# Shaping a helical minibinder for a STAS/SEC14 domain protein

The surface to be covered lies on a STAS/SEC14 domain-containing protein from Bradyrhizobium jicamae. It is built mainly from two helices and their neighboring loops, with hydrophobic side chains bordered by arginines and a lysine. All structures and outcomes here are computed rather than measured, so real binding may differ.

Target sequence: MAAQVPRPEPMILHLRGHVRMVDFLATGGLADQASPPFSSILFDWSDIISWSFQPPTKPEVRSWLVVANSIDRLAIVHHRAWKRQAAWFAALLRTGDCRVRSYHPHDYDRALDWLMDDNRGACNPGDCRS

Starting binder, 65 residues: MEIERLIEELKRYVPAGQRRELARDLEELARLYRSGSARYREFIESFLRFIIEELAEMRAERRAA

Here is the predicted structure of the unmutated complex.
Amino acid sequence: MAAQVPRPEPMILHLRGHVRMVDFLATGGLADQASPPFSSILFDWSDIISWSFQPPTKPEVRSWLVVANSIDRLAIVHHRAWKRQAAWFAALLRTGDCRVRSYHPHDYDRALDWLMDDNRGACNPGDCRS
Amino acid sequence: MEIERLIEELKRYVPAGQRRELARDLEELARLYRSGSARYREFIESFLRFIIEELAEMRAERRAA
């Protein structure tokens, strides 16, 4: 089958502890600079204790916009406490072609399965059912 | 008023298929903005302006190419 090139393993990123907005946004620079190949990211927020706000910088925002146009899927693994932060981060990524999903930490393995799924955009239902 | 204008401007850069999910997220953001501290309001305004500015630049680069 022509689509038998395996999807690369996702890049795994973490935020832990007492997160400042600058620390979160800076991880986009790391992802932007990471060597290929990766086409997806798992962004693990399971261990965030608190989140504080600080003004962003343009290079930090641009780095994530570059990432949003470089990958096709990103999964955010987070507790309900960070639902709102995950929502506006997803909004940032959705300005590009990146698909974004949120998962509870109990569903970490389901997030990985989604990121590595080769057949996510299967054929039209009528055409592909035998 | 200012937050509403920024949100409407951002929506112009988002594919139609993703606008509903984005709108919900941005309405929540607007609610927090209106009840938030001056520091939080400054963050939200700066963040949205930077996103809009970068999206406009990227769109202009595509048209020039």

The binder's third helix lays F43, F47 and F50 along target residues including F53, P56, V61 and W88, and its glutamates pair with target K58 and R62. From the second helix, L22 meets target A91 and D25 pairs with target R94.

## R39Y, S46T and E54Y

The variant with R39Y, S46T and E54Y ranks about level with the start and is not kept. Originally, binder R39 hydrogen-bonds to the backbone of target F53, S46 grazes target P56, and E54 touches target L65 and pairs with R62. The variant cannot be placed reliably, so its contacts are unknown.

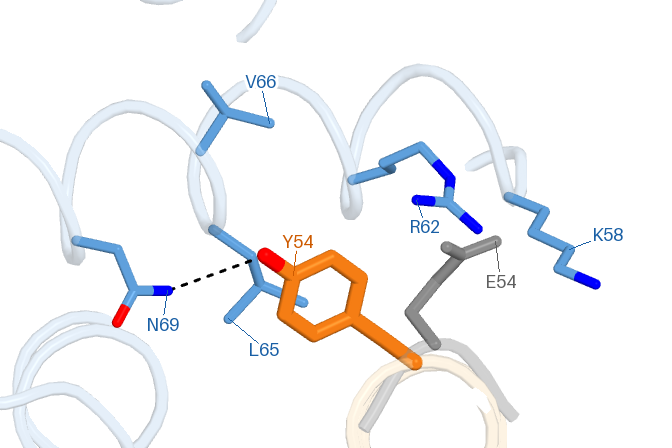
E54Y near target R62 and L65, with the old side chain gray, the new one orange and target residues blue. Dashes in these pictures mark polar contacts in a single prediction; the text counts only contacts that most of the models share.

## E21H and E54K

Computed binding goes down with E21H and E54K. Binder E21 only brushes target R94, whereas E54 forms a salt bridge with target R62. A lysine might repel that arginine, but the variant's placement is uncertain and neither mutation is tested alone.

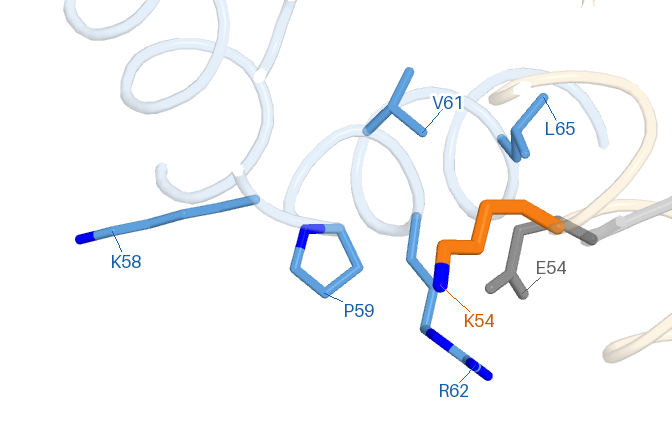
E54K beside target K58, R62 and L65.

## Y40G and F43S

Together, Y40G and F43S are predicted to be harmful. Binder Y40 rests on target F53, and F43 nestles among target M21, F53, P56 and W88. No dependable complex emerges, but removing both rings probably sacrifices hydrophobic contact.

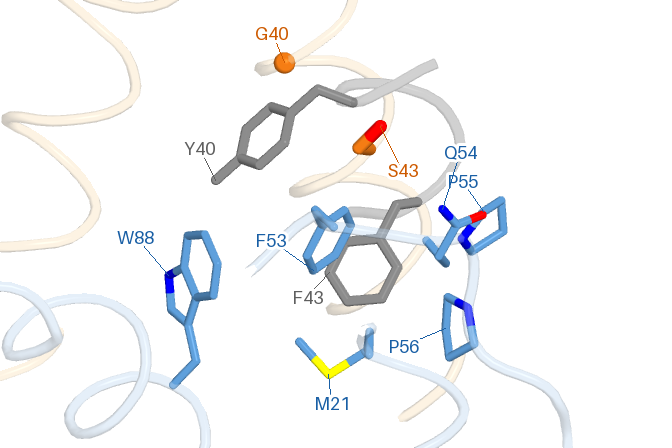
F43S and Y40G with target M21, F53, P56 and W88.

## L10N and D25A

The pair L10N and D25A ranks worse. It removes a leucine that touches target T95 and an aspartate that pairs with target R94. Either loss could matter, and the new arrangement is too uncertain to say more.

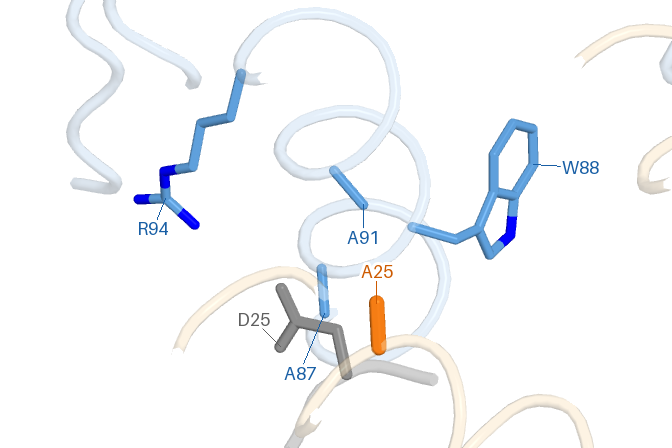
D25A near target A91 and R94, with the variant overlaid on the earlier design.

## Q18H and L32Y

With Q18H and L32Y, computed binding goes up, giving a new best design so far. Both old side chains only skim the target. Binder H18 now hydrogen-bonds to target D97 and the G96 backbone, while binder Y32 lies against target R84 and A87. These gains along the second helix plausibly outweigh the hydrogen bond that binder R39 loses.

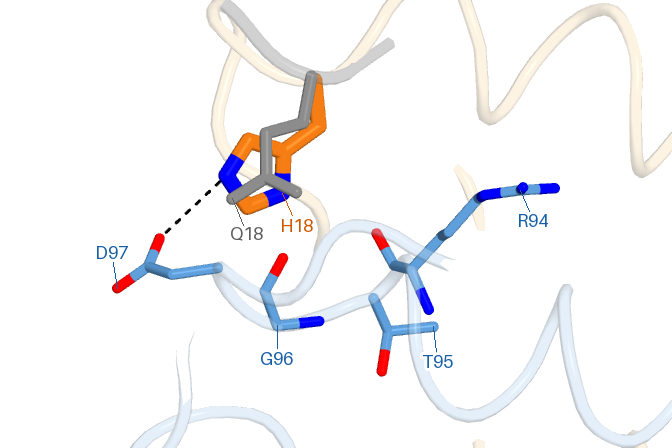
Q18H near target G96 and D97, with the old binder superimposed on the new complex.

## I51T

On its own, I51T is computed to be favorable and is carried forward. The smaller, more polar threonine touches target L92, as isoleucine does. Elsewhere, binder M58 reaches target R62 and binder F47 leaves target P56. The helix may settle differently, though the contacts do not clearly explain the gain.

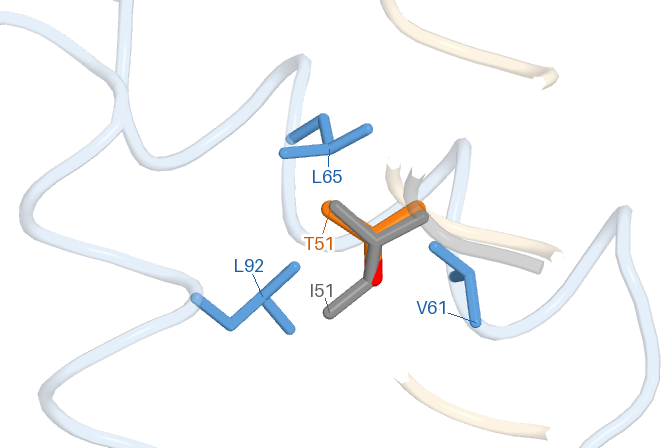
I51T among target V61, L65 and L92.

## R24I and F43M

Adding R24I and F43M ranks worse than the best design so far. Binder position 24 has no lasting target contact either way. At 43, methionine keeps target M21 and F53 and adds Q54, but loses P56 and W88. Although binder F47 regains target P56, a flexible chain seems a poor substitute for the broad ring.

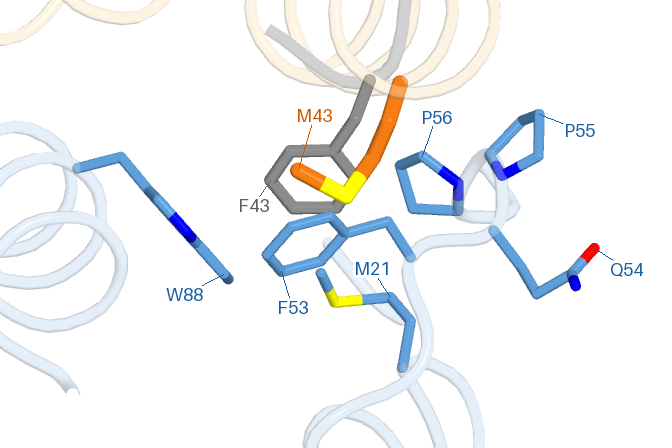
F43M with target M21, F53, P56 and W88.

## L10E, H18S and Y40S

Computed binding falls sharply with L10E, H18S and Y40S. Beforehand, binder L10 touches target T95, H18 meets target D97, and Y40 covers target F53 and R84. Disturbing these separate sites together may explain the drop, but no trustworthy placement shows which matters most.

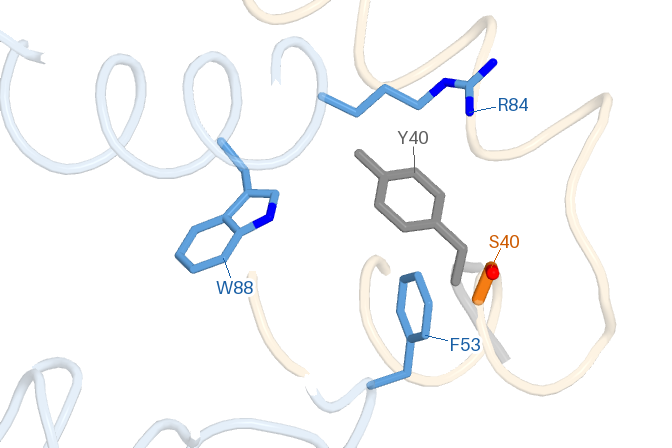
Y40S near target F53, R84 and W88.

## F43R

The single mutation F43R is predicted to be very harmful. Phenylalanine fits against target M21, F53, P56 and W88, while the arginine variant cannot be positioned with confidence. The likely problem is the cost of burying a charge among these nonpolar side chains.

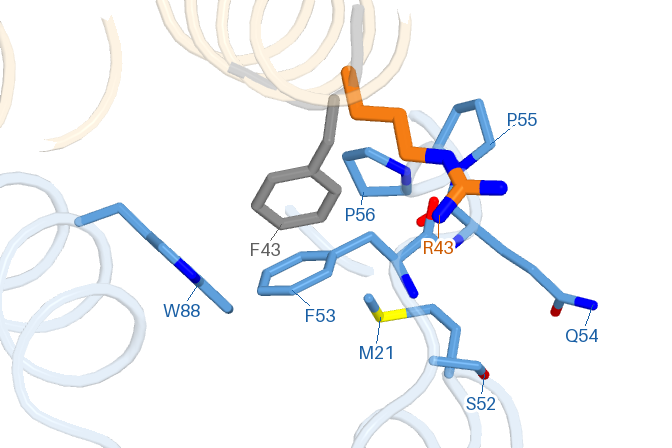
F43R amid target M21, F53, P56 and W88, with the variant overlaid on the earlier design.

## Y32W, R39E and F47H

The combination Y32W, R39E and F47H is computed to be unfavorable. Binder W32 keeps target R84 but trades K83 and A87 for Q85, and binder E39 loses the arginine's contact with target F53. Binder H47 hydrogen-bonds to target W88 and touches P56, but leaves L92. A new hydrogen bond does not guarantee an overall gain.

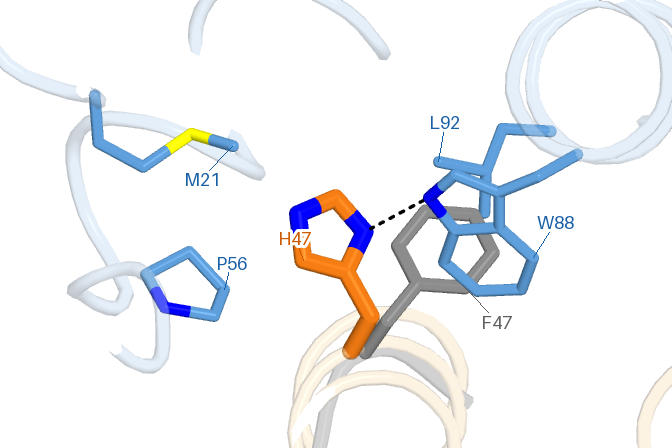
F47H with target M21, P56, W88 and L92.

## A38P

A38P is predicted to be harmless, but offers no advantage and is not kept. Neither alanine nor proline steadily touches the target. Proline often disrupts helices, and may be tolerated here because it sits near the start of the third.

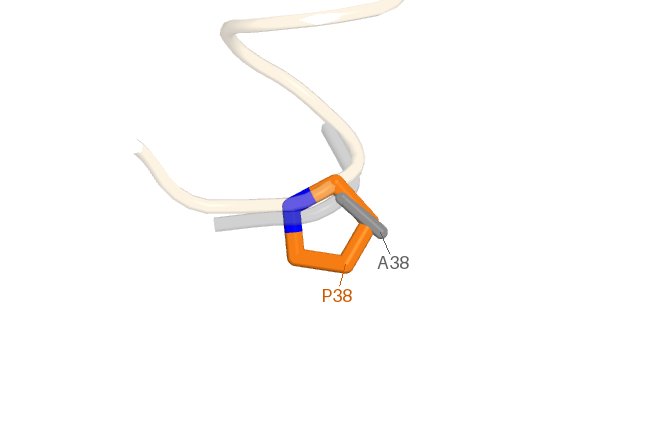
A38P, with no target residue close enough to draw.

## E53Q and E61R

Computed binding stays about the same with E53Q and E61R, so the best design so far stands. Salt bridges to target K58 and R62 disappear, and binder R61 brings a like charge near target R62. Those pairs may contribute little, as is common when water competes for charged groups.

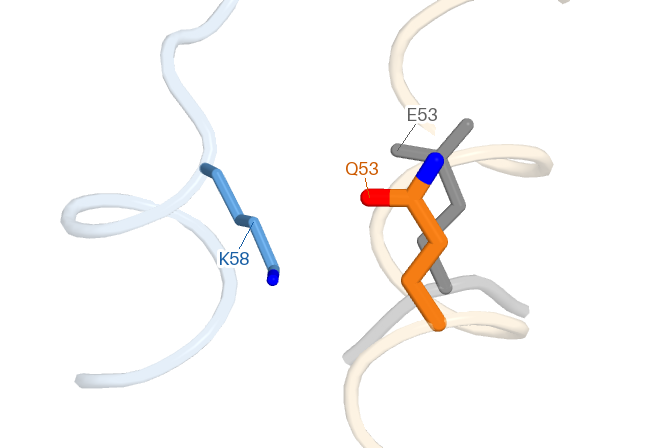
E53Q beside target K58.

## F47L and E54V

The variant carrying F47L and E54V ranks better and becomes the best design so far. Binder L47 keeps target W88 and exchanges L92 for P56. Binder V54 gives up salt bridges to target K58 and R62, and instead presses against both residues and L65. Lysine and arginine have long hydrocarbon stems that can suit a nonpolar neighbor, though either mutation could account for the gain.

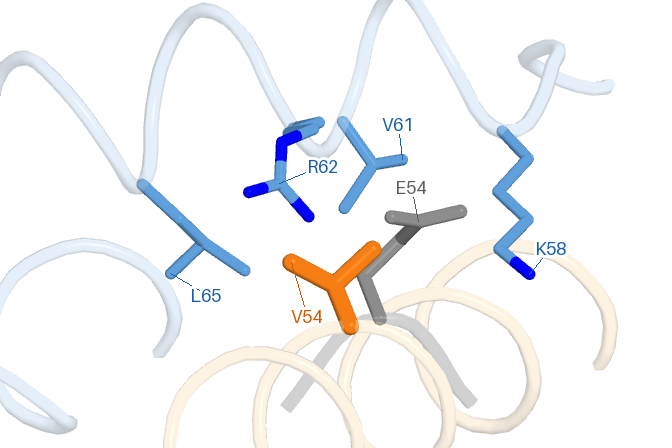
E54V among target K58, V61, R62 and L65.

## P15L and Y32P

P15L with Y32P lowers computed binding. In the binder's loop, L15 loses the proline's faint contact around target G96. Binder P32 keeps target R84 but no longer reaches A87. Lacking a backbone amide hydrogen, this proline may also distort the second helix.

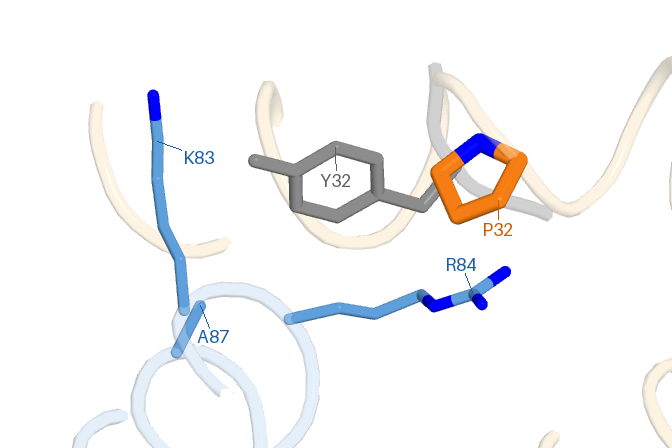
Y32P facing target K83, R84 and A87.

## E21N, D25S and F50H

As a set, E21N, D25S and F50H are predicted to be helpful, and all are kept. Both salt bridges to target R94 go, but binder S25 hydrogen-bonds to that arginine and touches target A91. Binder H50 retains the phenylalanine's contacts with target T57, K58 and V61 and gains a hydrogen bond to the P56 backbone. Well-placed neutral polar groups may compensate for the lost charge pairs.

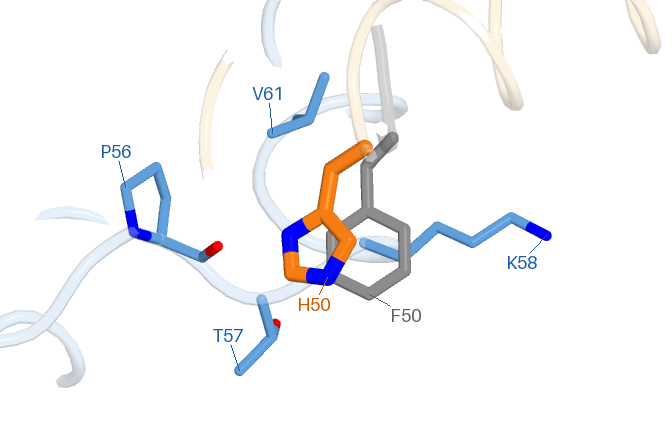
F50H alongside target P56, T57, K58 and V61.

## L29V and M58F

Computed binding rises with L29V and M58F, and both are carried forward. Binder V29 keeps target W88 and adds A87. Binder F58 covers target R62 and L65, as methionine does, and extends to V66. Broader nonpolar contact at either site could explain the gain, even though binder L55 leaves target L65.

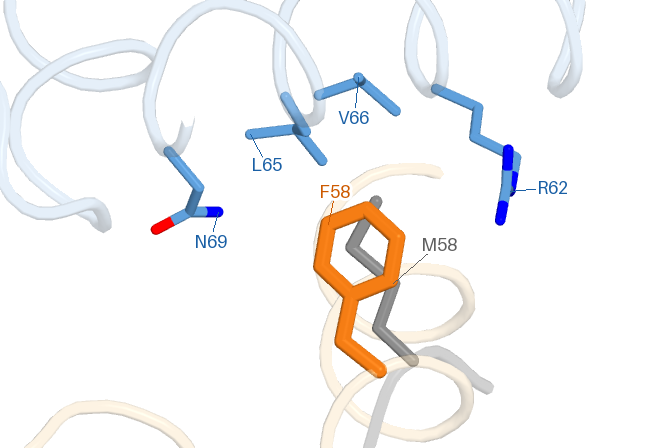
M58F near target R62, L65, V66 and N69.

## A16P

A16P leaves the ranking essentially unchanged and is not adopted. Neither residue has a lasting target contact, and the start of the binder's second helix probably accommodates proline easily.

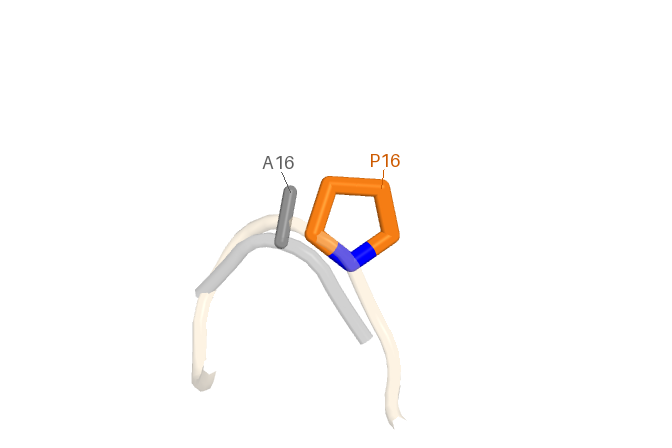
A16P, with no target residue near enough to show.

## The final design

The best design overall combines Q18H, E21N, D25S, L29V, L32Y, F47L, F50H, I51T, E54V and M58F. It ranks far better than the start, and its interface is predicted with confidence.

Final sequence: MEIERLIEELKRYVPAGHRRNLARSLEEVARYYRSGSARYREFIESLLRHTIEVLAEFRAERRAA

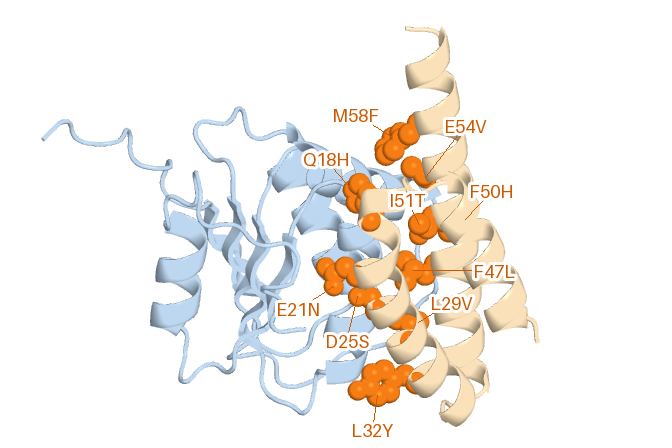
The whole final complex, with the target pale blue, the binder pale orange and side chains that differ from the start as orange spheres.

## What this target wants from a binder

The predictions favor a hydrophobic center, with binder F43 against target M21, F53, P56 and W88, supported by binder Y40, I44 and L47. Farther along the third helix, they favor a hydrogen-bonding ring at 50, a small threonine at 51, and nonpolar V54 and F58 over target R62 and L65.

On the second helix, the favored pattern is H18 bonding to target G96 and D97, a small polar S25 beside target R94, a compact V29 on target W88, and Y32 across target R84 and A87. Of the retained mutations, only I51T is tested alone, so the others are supported as combinations.

The predictions argue against replacing binder F43, above all with arginine. More tentatively, they disfavor removing the ring at binder position 40, polar residues at 10, proline or tryptophan at 32, and lysine at 54. Despite the site's positive border, they favor close nonpolar contact and well-placed hydrogen bonds over preserving every salt bridge.